A binder to this site on fungal 5-hydroxyisourate hydrolase faced a problem of mixed chemistry. The target's strands placed hydrophobic leucines alongside histidines and an arginine, while its loops were rich in hydroxyl groups. Covering such a surface means burying the nonpolar side chains while compensating the polar ones for the water they lose.

Target sequence: MAPAPPARSPITCHVLDSTSGKPAPEMRIRLDRLNTTGFVLQAQGITDKDGRCSTLLPPSTRLEVGIFKITFFTNEWWKNKGVLSFYPFIEIPFEVQSPDDHYHIPCLLSPFSYTTYRGS

Starting nanobody: EVQLVESGGGLVQPGGSLTLSCAASGFISGILMQAWYRQAPGKKRELVAGILGDGILLYMDSVKGRFTISRDNAKNSVYLQMNSLRAEDTAVYYCATFYVEDNDTSSVWGQGTLVTVSS

Computed backbone of the complex, before any changes:
Amino acid sequence: MAPAPPARSPITCHVLDSTSGKPAPEMRIRLDRLNTTGFVLQAQGITDKDGRCSTLLPPSTRLEVGIFKITFFTNEWWKNKGVLSFYPFIEIPFEVQSPDDHYHIPCLLSPFSYTTYRGS
Amino acid sequence: EVQLVESGGGLVQPGGSLTLSCAASGFISGILMQAWYRQAPGKKRELVAGILGDGILLYMDSVKGRFTISRDNAKNSVYLQMNSLRAEDTAVYYCATFYVEDNDTSSVWGQGTLVTVSS
């Protein structure tokens, strides 16, 4: 048997900067879960050299069913590059319906648009 | 393995026009964006124009009204019509396709075609 891949968070993300076609490293990421009082912080992270954050939650975490939201702090990232952006940040809500699944949230980012889809 | 091949670059005088072509060697499913980039000497690569998967067109401000991106799905090709060319448009132009592969985002890039705008 090949060694198992390193354990990763059940929720991961990936940011590509479409203006350069390269990863977006060092972007702050926030994960929240909706409860009766609103969205409550679950985790924070920063994208790595490949534009990925795979360490938001402990790998052994079993997700609860419910609504989560991932926030990409895109404008501060653009400002460090001297670029104006339309979005102050990008929030992507999603629903976990299968706690044992992996949820991957990619973001293809420009200063004036973004594209996302459910990865895994 | 799909490859992208650009053509149509060359030398043109200011005010002139060129059409760049980008031919894919096969079908790519799951396209998120098809785009033209350019890189001038000593500068970083920059997005010139793009077509999102839903057909929305994106242009950098300095080319709006002068450049038009289009595609022909039957020919697996993407085009960049460049009109009213200026010296600052001189660059190597690259086409790229961003697409879903293995439930993540992948890209493929062409080799580039040189556009020189000079009198």

All structures and outcomes here were computed with a structure prediction model, not measured, and real binding may differ. Residues are numbered sequentially along each chain, not by an antibody scheme.

In the starting model, the nanobody's CDR3 reached from target Leu16 to the C-terminal Ser120, and its framework met the target loop from Ser18 to Gly21. Each candidate was made from, and compared with, the best design so far, called the incumbent.

## Candidate 1: L52Y

L52Y, in CDR2, improved predicted binding. Leu52 had only grazed target Thr115, whereas Tyr52 formed a hydrogen bond with target Ser113. A longer side chain ending in a hydroxyl probably suited this polar stretch of strand better than a purely aliphatic one. Elsewhere, binder Asp104 gained packing against target His14, and binder Tyr37 lost its packing against target Thr19. This candidate became the incumbent.

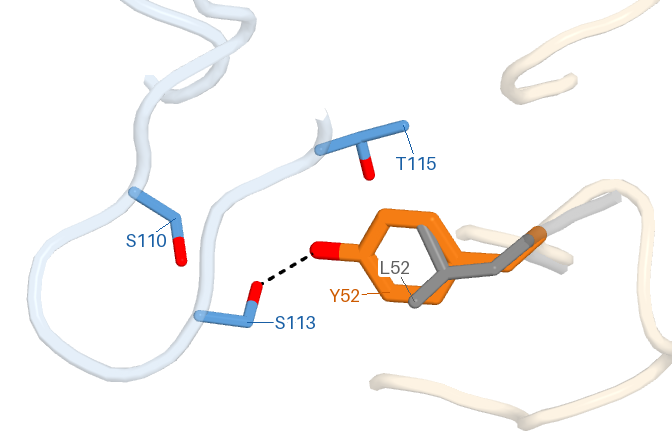
L52Y near target Ser110, Ser113 and Thr115, with the old side chain in gray, the new one in orange and target residues in blue. In every panel, a dashed line is a polar contact in that particular model; a bond that most other predictions lack is treated as absent in the text.

## Candidate 2: I56R

I56R, also in CDR2, left predicted binding essentially unchanged. Ile56 had made no consistent contact with the target. Arg56 hydrogen-bonded to target Ser113, but binder Tyr52 lost its bond to that same serine. One partner apparently replaced another without net benefit, and the incumbent stayed.

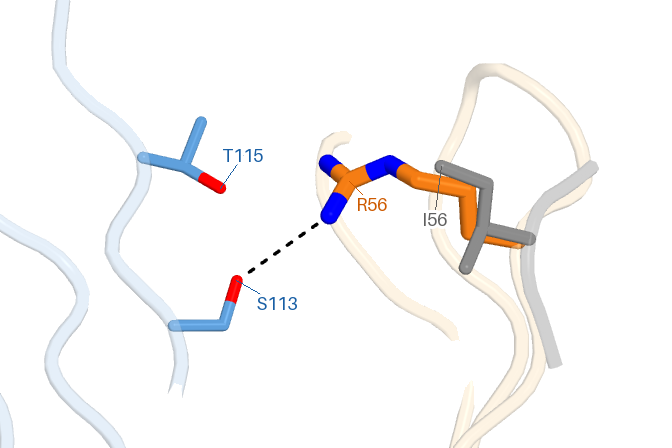
I56R beside target Ser113 and Thr115.

## Candidate 3: L32I

The CDR1 mutation L32I scored below the incumbent. Leu32 had rested against target Tyr117, and Ile32 kept that contact while adding target Leu108 and Thr115. The contacts alone therefore did not explain the loss. Isoleucine branches closer to the backbone than leucine and may have fitted the loop less comfortably.

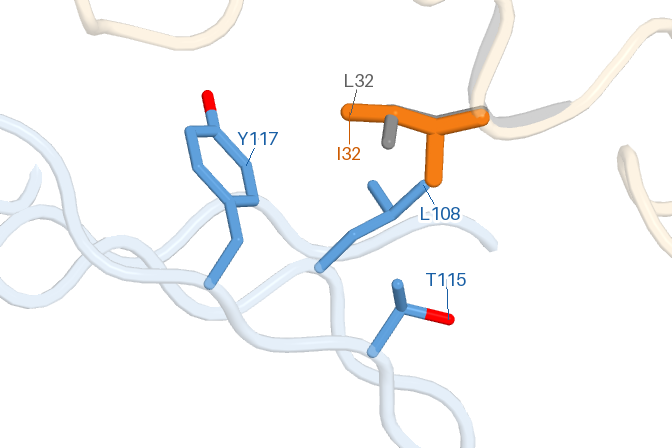
L32I with target Leu108, Thr115 and Tyr117.

## Candidate 4: T105L

T105L, in CDR3, sharply reduced predicted binding. Thr105 had packed against target Leu16 and hydrogen-bonded to target Tyr117 through both its backbone and its side chain. The leucine variant could not be placed reliably on the target. Threonine offers a methyl group and a hydroxyl in a small volume, so the lost hydroxyl and the added bulk were both plausible causes.

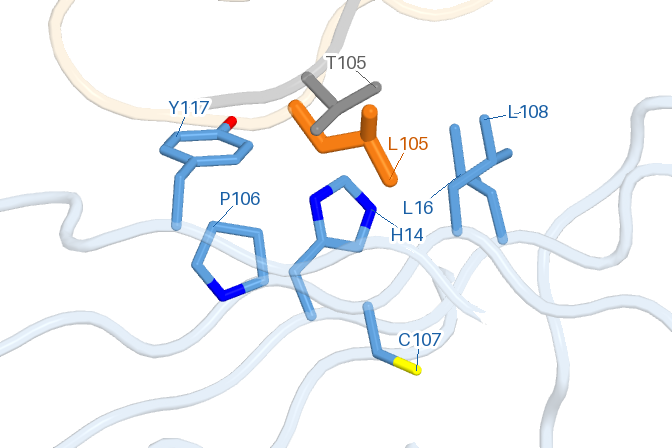
T105L among target His14, Leu16, Pro106, Leu108 and Tyr117.

## Candidate 5: M33T

M33T, in CDR1, produced a large predicted loss. Met33 had made only glancing contact with target Ser18 and Leu108, yet with threonine the binding arrangement became uncertain. Such light contacts could hardly account for the result. Methionine may instead have supported the nanobody's own loop structure.

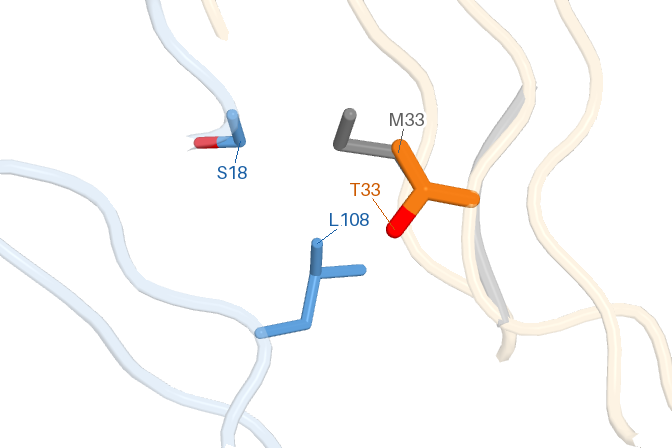
M33T near target Ser18 and Leu108.

## Candidate 6: Y52I

Y52I was predicted to destabilize the complex. The hydrogen bond from binder Tyr52 to target Ser113 disappeared, and Ile52 merely brushed target Ser113 and Thr115. Binder Met33 gained packing against target Leu108, evidently without making up the difference. Like the original leucine, isoleucine offered no polar partner to the nearby hydroxyls.

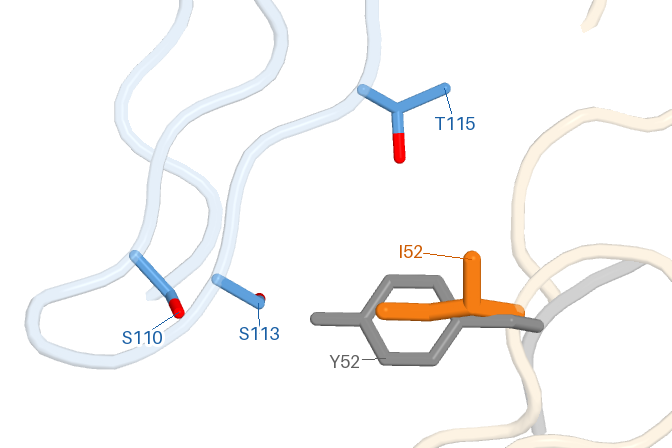
Y52I beside target Ser110, Ser113 and Thr115.

## Candidate 7: Y52S

Y52S also scored below the incumbent. Serine retained a hydroxyl, but it lost the bond to target Ser113 and made no lasting contact in its place. Together with the leucine and isoleucine results, this suggested that the position benefited from reach as well as polarity. Tyr52 was retained.

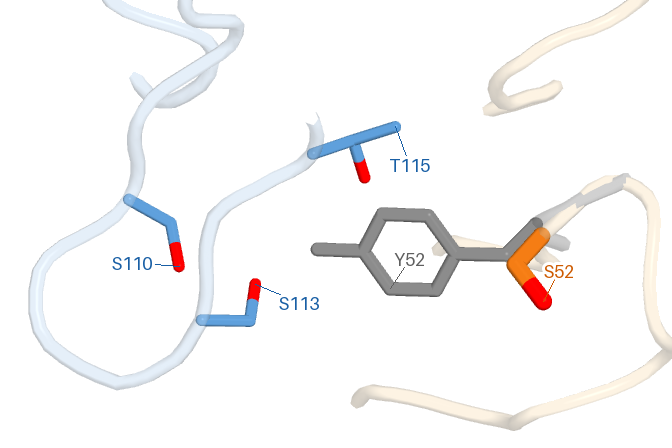
Y52S with target Ser110, Ser113 and Thr115.

## Candidate 8: V100D + D104E

The CDR3 pair V100D + D104E greatly reduced predicted binding. Binder Val100 had packed against target Tyr117, while binder Asp104 had formed a salt bridge with target Arg52 and hydrogen bonds with target His14 and His104. The double mutant gave no dependable model of the complex. A charge at a hydrophobic contact and a displaced carboxylate were both possible causes, which this candidate could not separate.

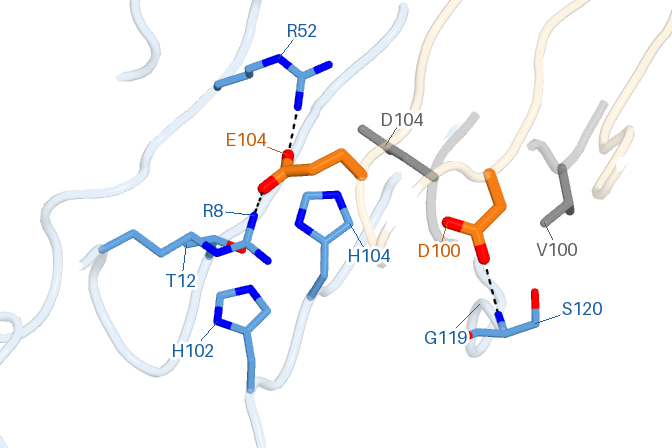
V100D + D104E with target residues including Arg8, Arg52, His102, His104 and Ser120.

## Candidate 9: D104H

D104H scored far below the incumbent. Binder Asp104 had paired with target Arg52, packed against and bonded to target His14 and His104, and bonded through its backbone to target Tyr117. With histidine, the nanobody's placement was unresolved. Histidine can form hydrogen bonds, but its bulkier ring carries no negative charge and probably could not replace the carboxylate.

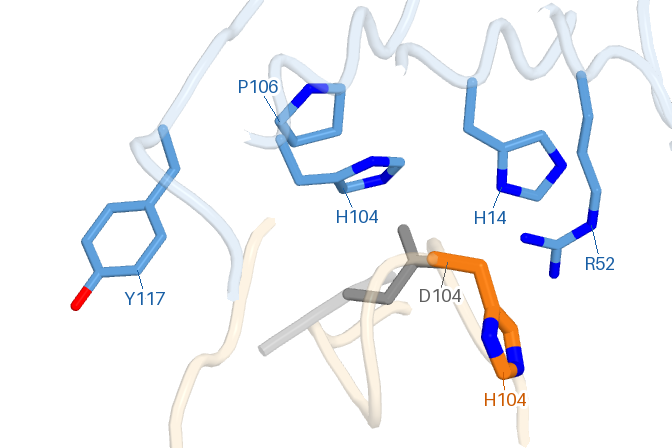
D104H among target His14, Arg52, His104, Pro106 and Tyr117.

## Candidate 10: D104L

D104L was predicted to destabilize the complex severely. No trustworthy arrangement emerged from which to read new contacts. Leucine resembles aspartate in its branching, but its side chain can neither pair with target Arg52 nor hydrogen-bond to the target histidines. Shape alone therefore seemed insufficient here.

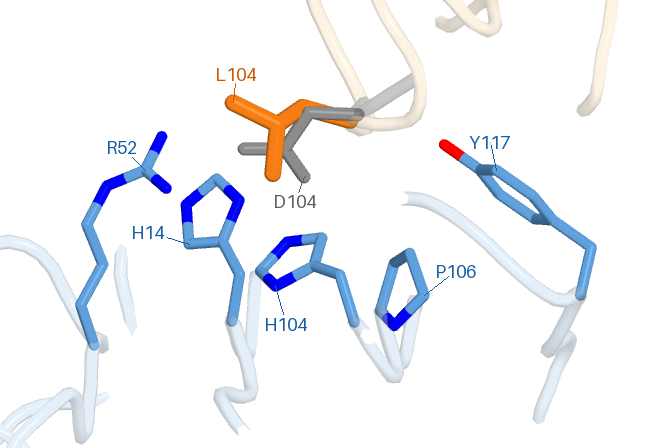
The D104L variant overlaid on the earlier design's pose, with target His14, Arg52, His104, Pro106 and Tyr117.

## Candidate 11: N103L

N103L, in CDR3, reduced predicted binding. Like Asn103, Leu103 lay against target Gly119 and Ser120 and shared a backbone-to-backbone hydrogen bond with Ser120. However, the bond from the asparagine side chain to Ser120 was gone. Replacing an amide with a hydrocarbon beside the target's polar C terminus was the likely cost.

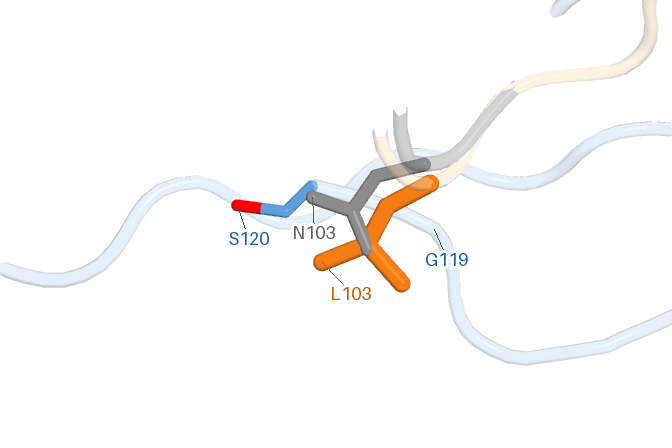
N103L next to target Gly119 and Ser120.

## Candidate 12: L58E

L58E, in CDR2, brought a predicted gain. Leu58 had packed against target Phe112, whereas Glu58 only skimmed target Ser110 and Ser113. Since packing was lost and no hydrogen bond appeared, the contacts offered no clear explanation. A polar side chain may simply have suited this serine-lined margin of the interface. The new incumbent carried L52Y + L58E.

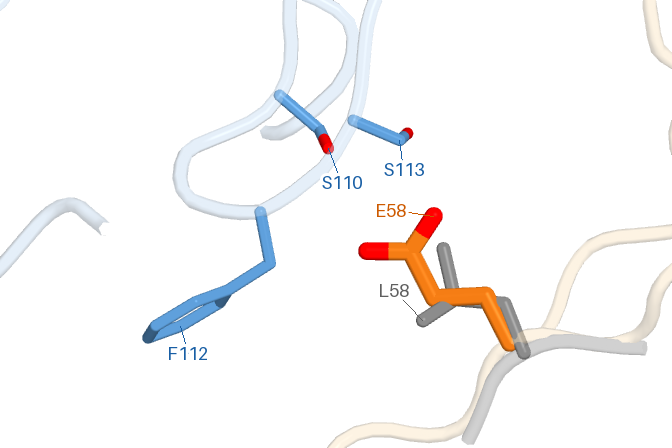
L58E near target Ser110, Phe112 and Ser113.

## Candidate 13: F98R

With F98R, in CDR3, predicted binding was greatly reduced. Phe98 had covered target Leu16, Gly21 and Leu108, and the arginine variant had no well-defined position on the target. The leucines and glycine offered a largely nonpolar surface suited to an aromatic ring. Burying a charged group there would probably have cost hydration with little in return.

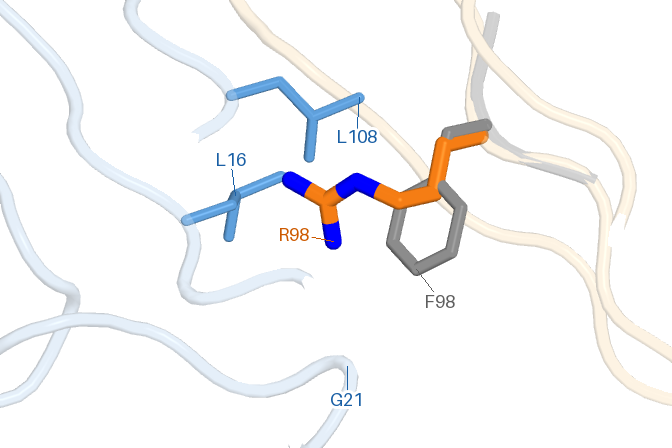
The F98R variant overlaid on the earlier design's pose, with target Leu16, Gly21 and Leu108.

## Candidate 14: Q34S + N103G

Q34S + N103G scored above the incumbent. At CDR1 position 34, neither glutamine nor serine made persistent contact with the target. Gly103 kept the backbone hydrogen bond with target Ser120 but gave up the asparagine's side-chain bond and its packing against target Gly119 and Ser120. Binder Tyr52 also lost its bond to target Ser113.

These losses did not explain the predicted gain. Glycine may have eased a turn in CDR3, or serine may have improved the nanobody's internal fit, but neither mutation was tested alone. Both were carried forward, joining L52Y + L58E.

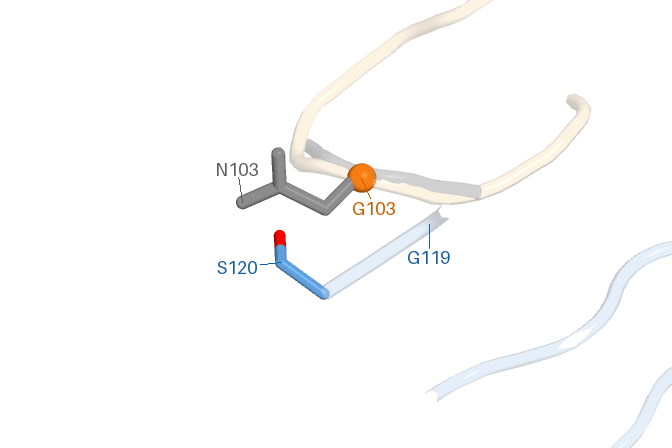
N103G beside target Gly119 and Ser120.

## Candidate 15: D104E

D104E by itself gave a predicted loss. Glu104 preserved the salt bridge with target Arg52, the contacts with target His104 and the backbone bond to target Tyr117, but no longer engaged target His14. Binder Phe98 lost its packing against target Leu108, although binder Tyr52 regained its bond to target Ser113.

Keeping the charge was less damaging than introducing histidine or leucine had been, yet the extra methylene probably misaligned the carboxylate. The milder outcome also hinted that V100D had contributed to the large loss in candidate 8, though the incumbent had since changed.

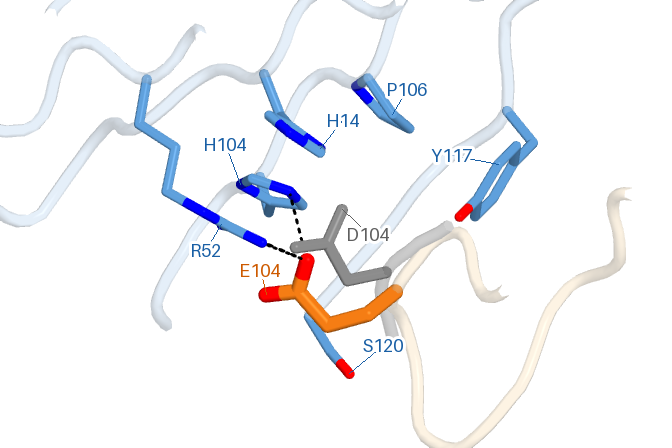
D104E among target His14, Arg52, His104, Pro106, Tyr117 and Ser120.

## Candidate 16: L32S

L32S scored far below the incumbent. The packing of binder Leu32 against target Tyr117 vanished, leaving Ser32 in marginal contact with target Leu108. A small polar side chain presumably left this hydrophobic surface poorly covered. Since isoleucine had also fallen short, both nonpolar bulk and its shape appeared to matter.

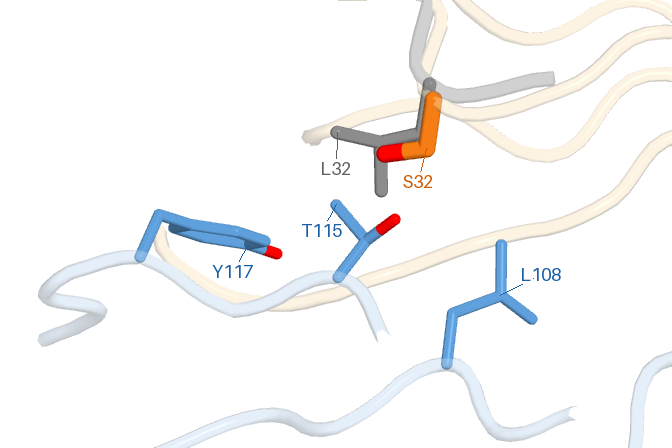
L32S with target Leu108, Thr115 and Tyr117.

## Candidate 17: G103M

G103M was predicted to destabilize the complex strongly. Met103 exchanged the backbone bond with target Ser120 for one to target Arg8, and lay against target His102, Tyr103 and Ser120. Binder Leu32, Met33 and Val100 gained packing against target Thr116, Leu108 and Pro106, respectively. However, binder Asp104 lost its hold on target His14, and binder Phe98 lost contact with target Leu108. Accommodating methionine apparently shifted the interface at the expense of more valuable interactions.

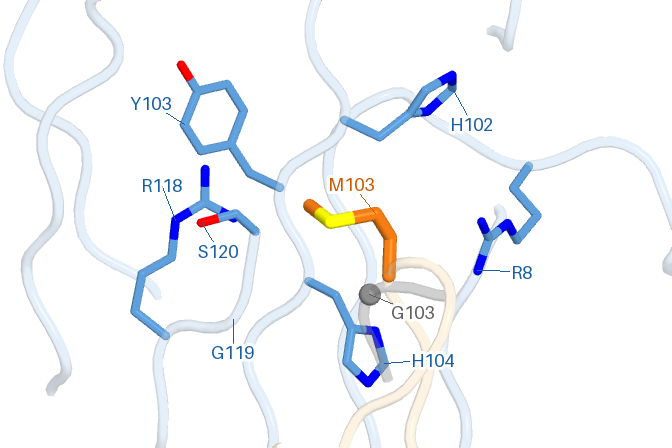
G103M with the old binder overlaid on the new pose, near target residues including Arg8, His102, Tyr103 and Ser120.

## The resulting design

The best design overall was candidate 14, which carried Q34S + L52Y + L58E + N103G. It scored far above the starting nanobody, and its interface was predicted with confidence.

Final sequence: EVQLVESGGGLVQPGGSLTLSCAASGFISGILMSAWYRQAPGKKRELVAGIYGDGILEYMDSVKGRFTISRDNAKNSVYLQMNSLRAEDTAVYYCATFYVEDGDTSSVWGQGTLVTVSS

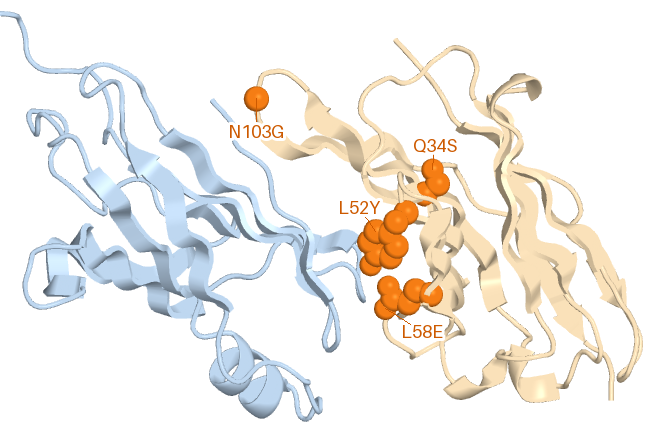
The final complex, with the target in pale blue, the binder in pale orange and the side chains that differ from the start as orange spheres.

## What the predictions favored

CDR3 carried much of the modelled interface. The predictions favored aspartate at binder position 104, facing target His14, Arg52 and His104, and phenylalanine at 98, over target Leu16, Gly21 and Leu108. Around target Tyr117, they favored a small hydrogen-bonding threonine at binder position 105 and leucine at 32, with binder Val100 adding nonpolar packing. Framework residues Tyr37, Leu47 and Trp109 held the target loop from Ser18 to Gly21 but were never varied.

In CDR2, tyrosine was preferred at 52 and glutamate at 58, although neither kept a firm target contact in the final model. Glycine at binder position 103 preserved the backbone bond to target Ser120 and was favored together with serine at 34.

The predictions argued against lengthening or removing the acidic side chain at binder position 104, placing charge on the nonpolar patch, putting large hydrophobic side chains at 103 or 105, and replacing binder Leu32 or Met33 with smaller or β-branched residues. Overall, they favored a short carboxylate among the target's histidines and arginine, flanked by closely fitted hydrophobic side chains.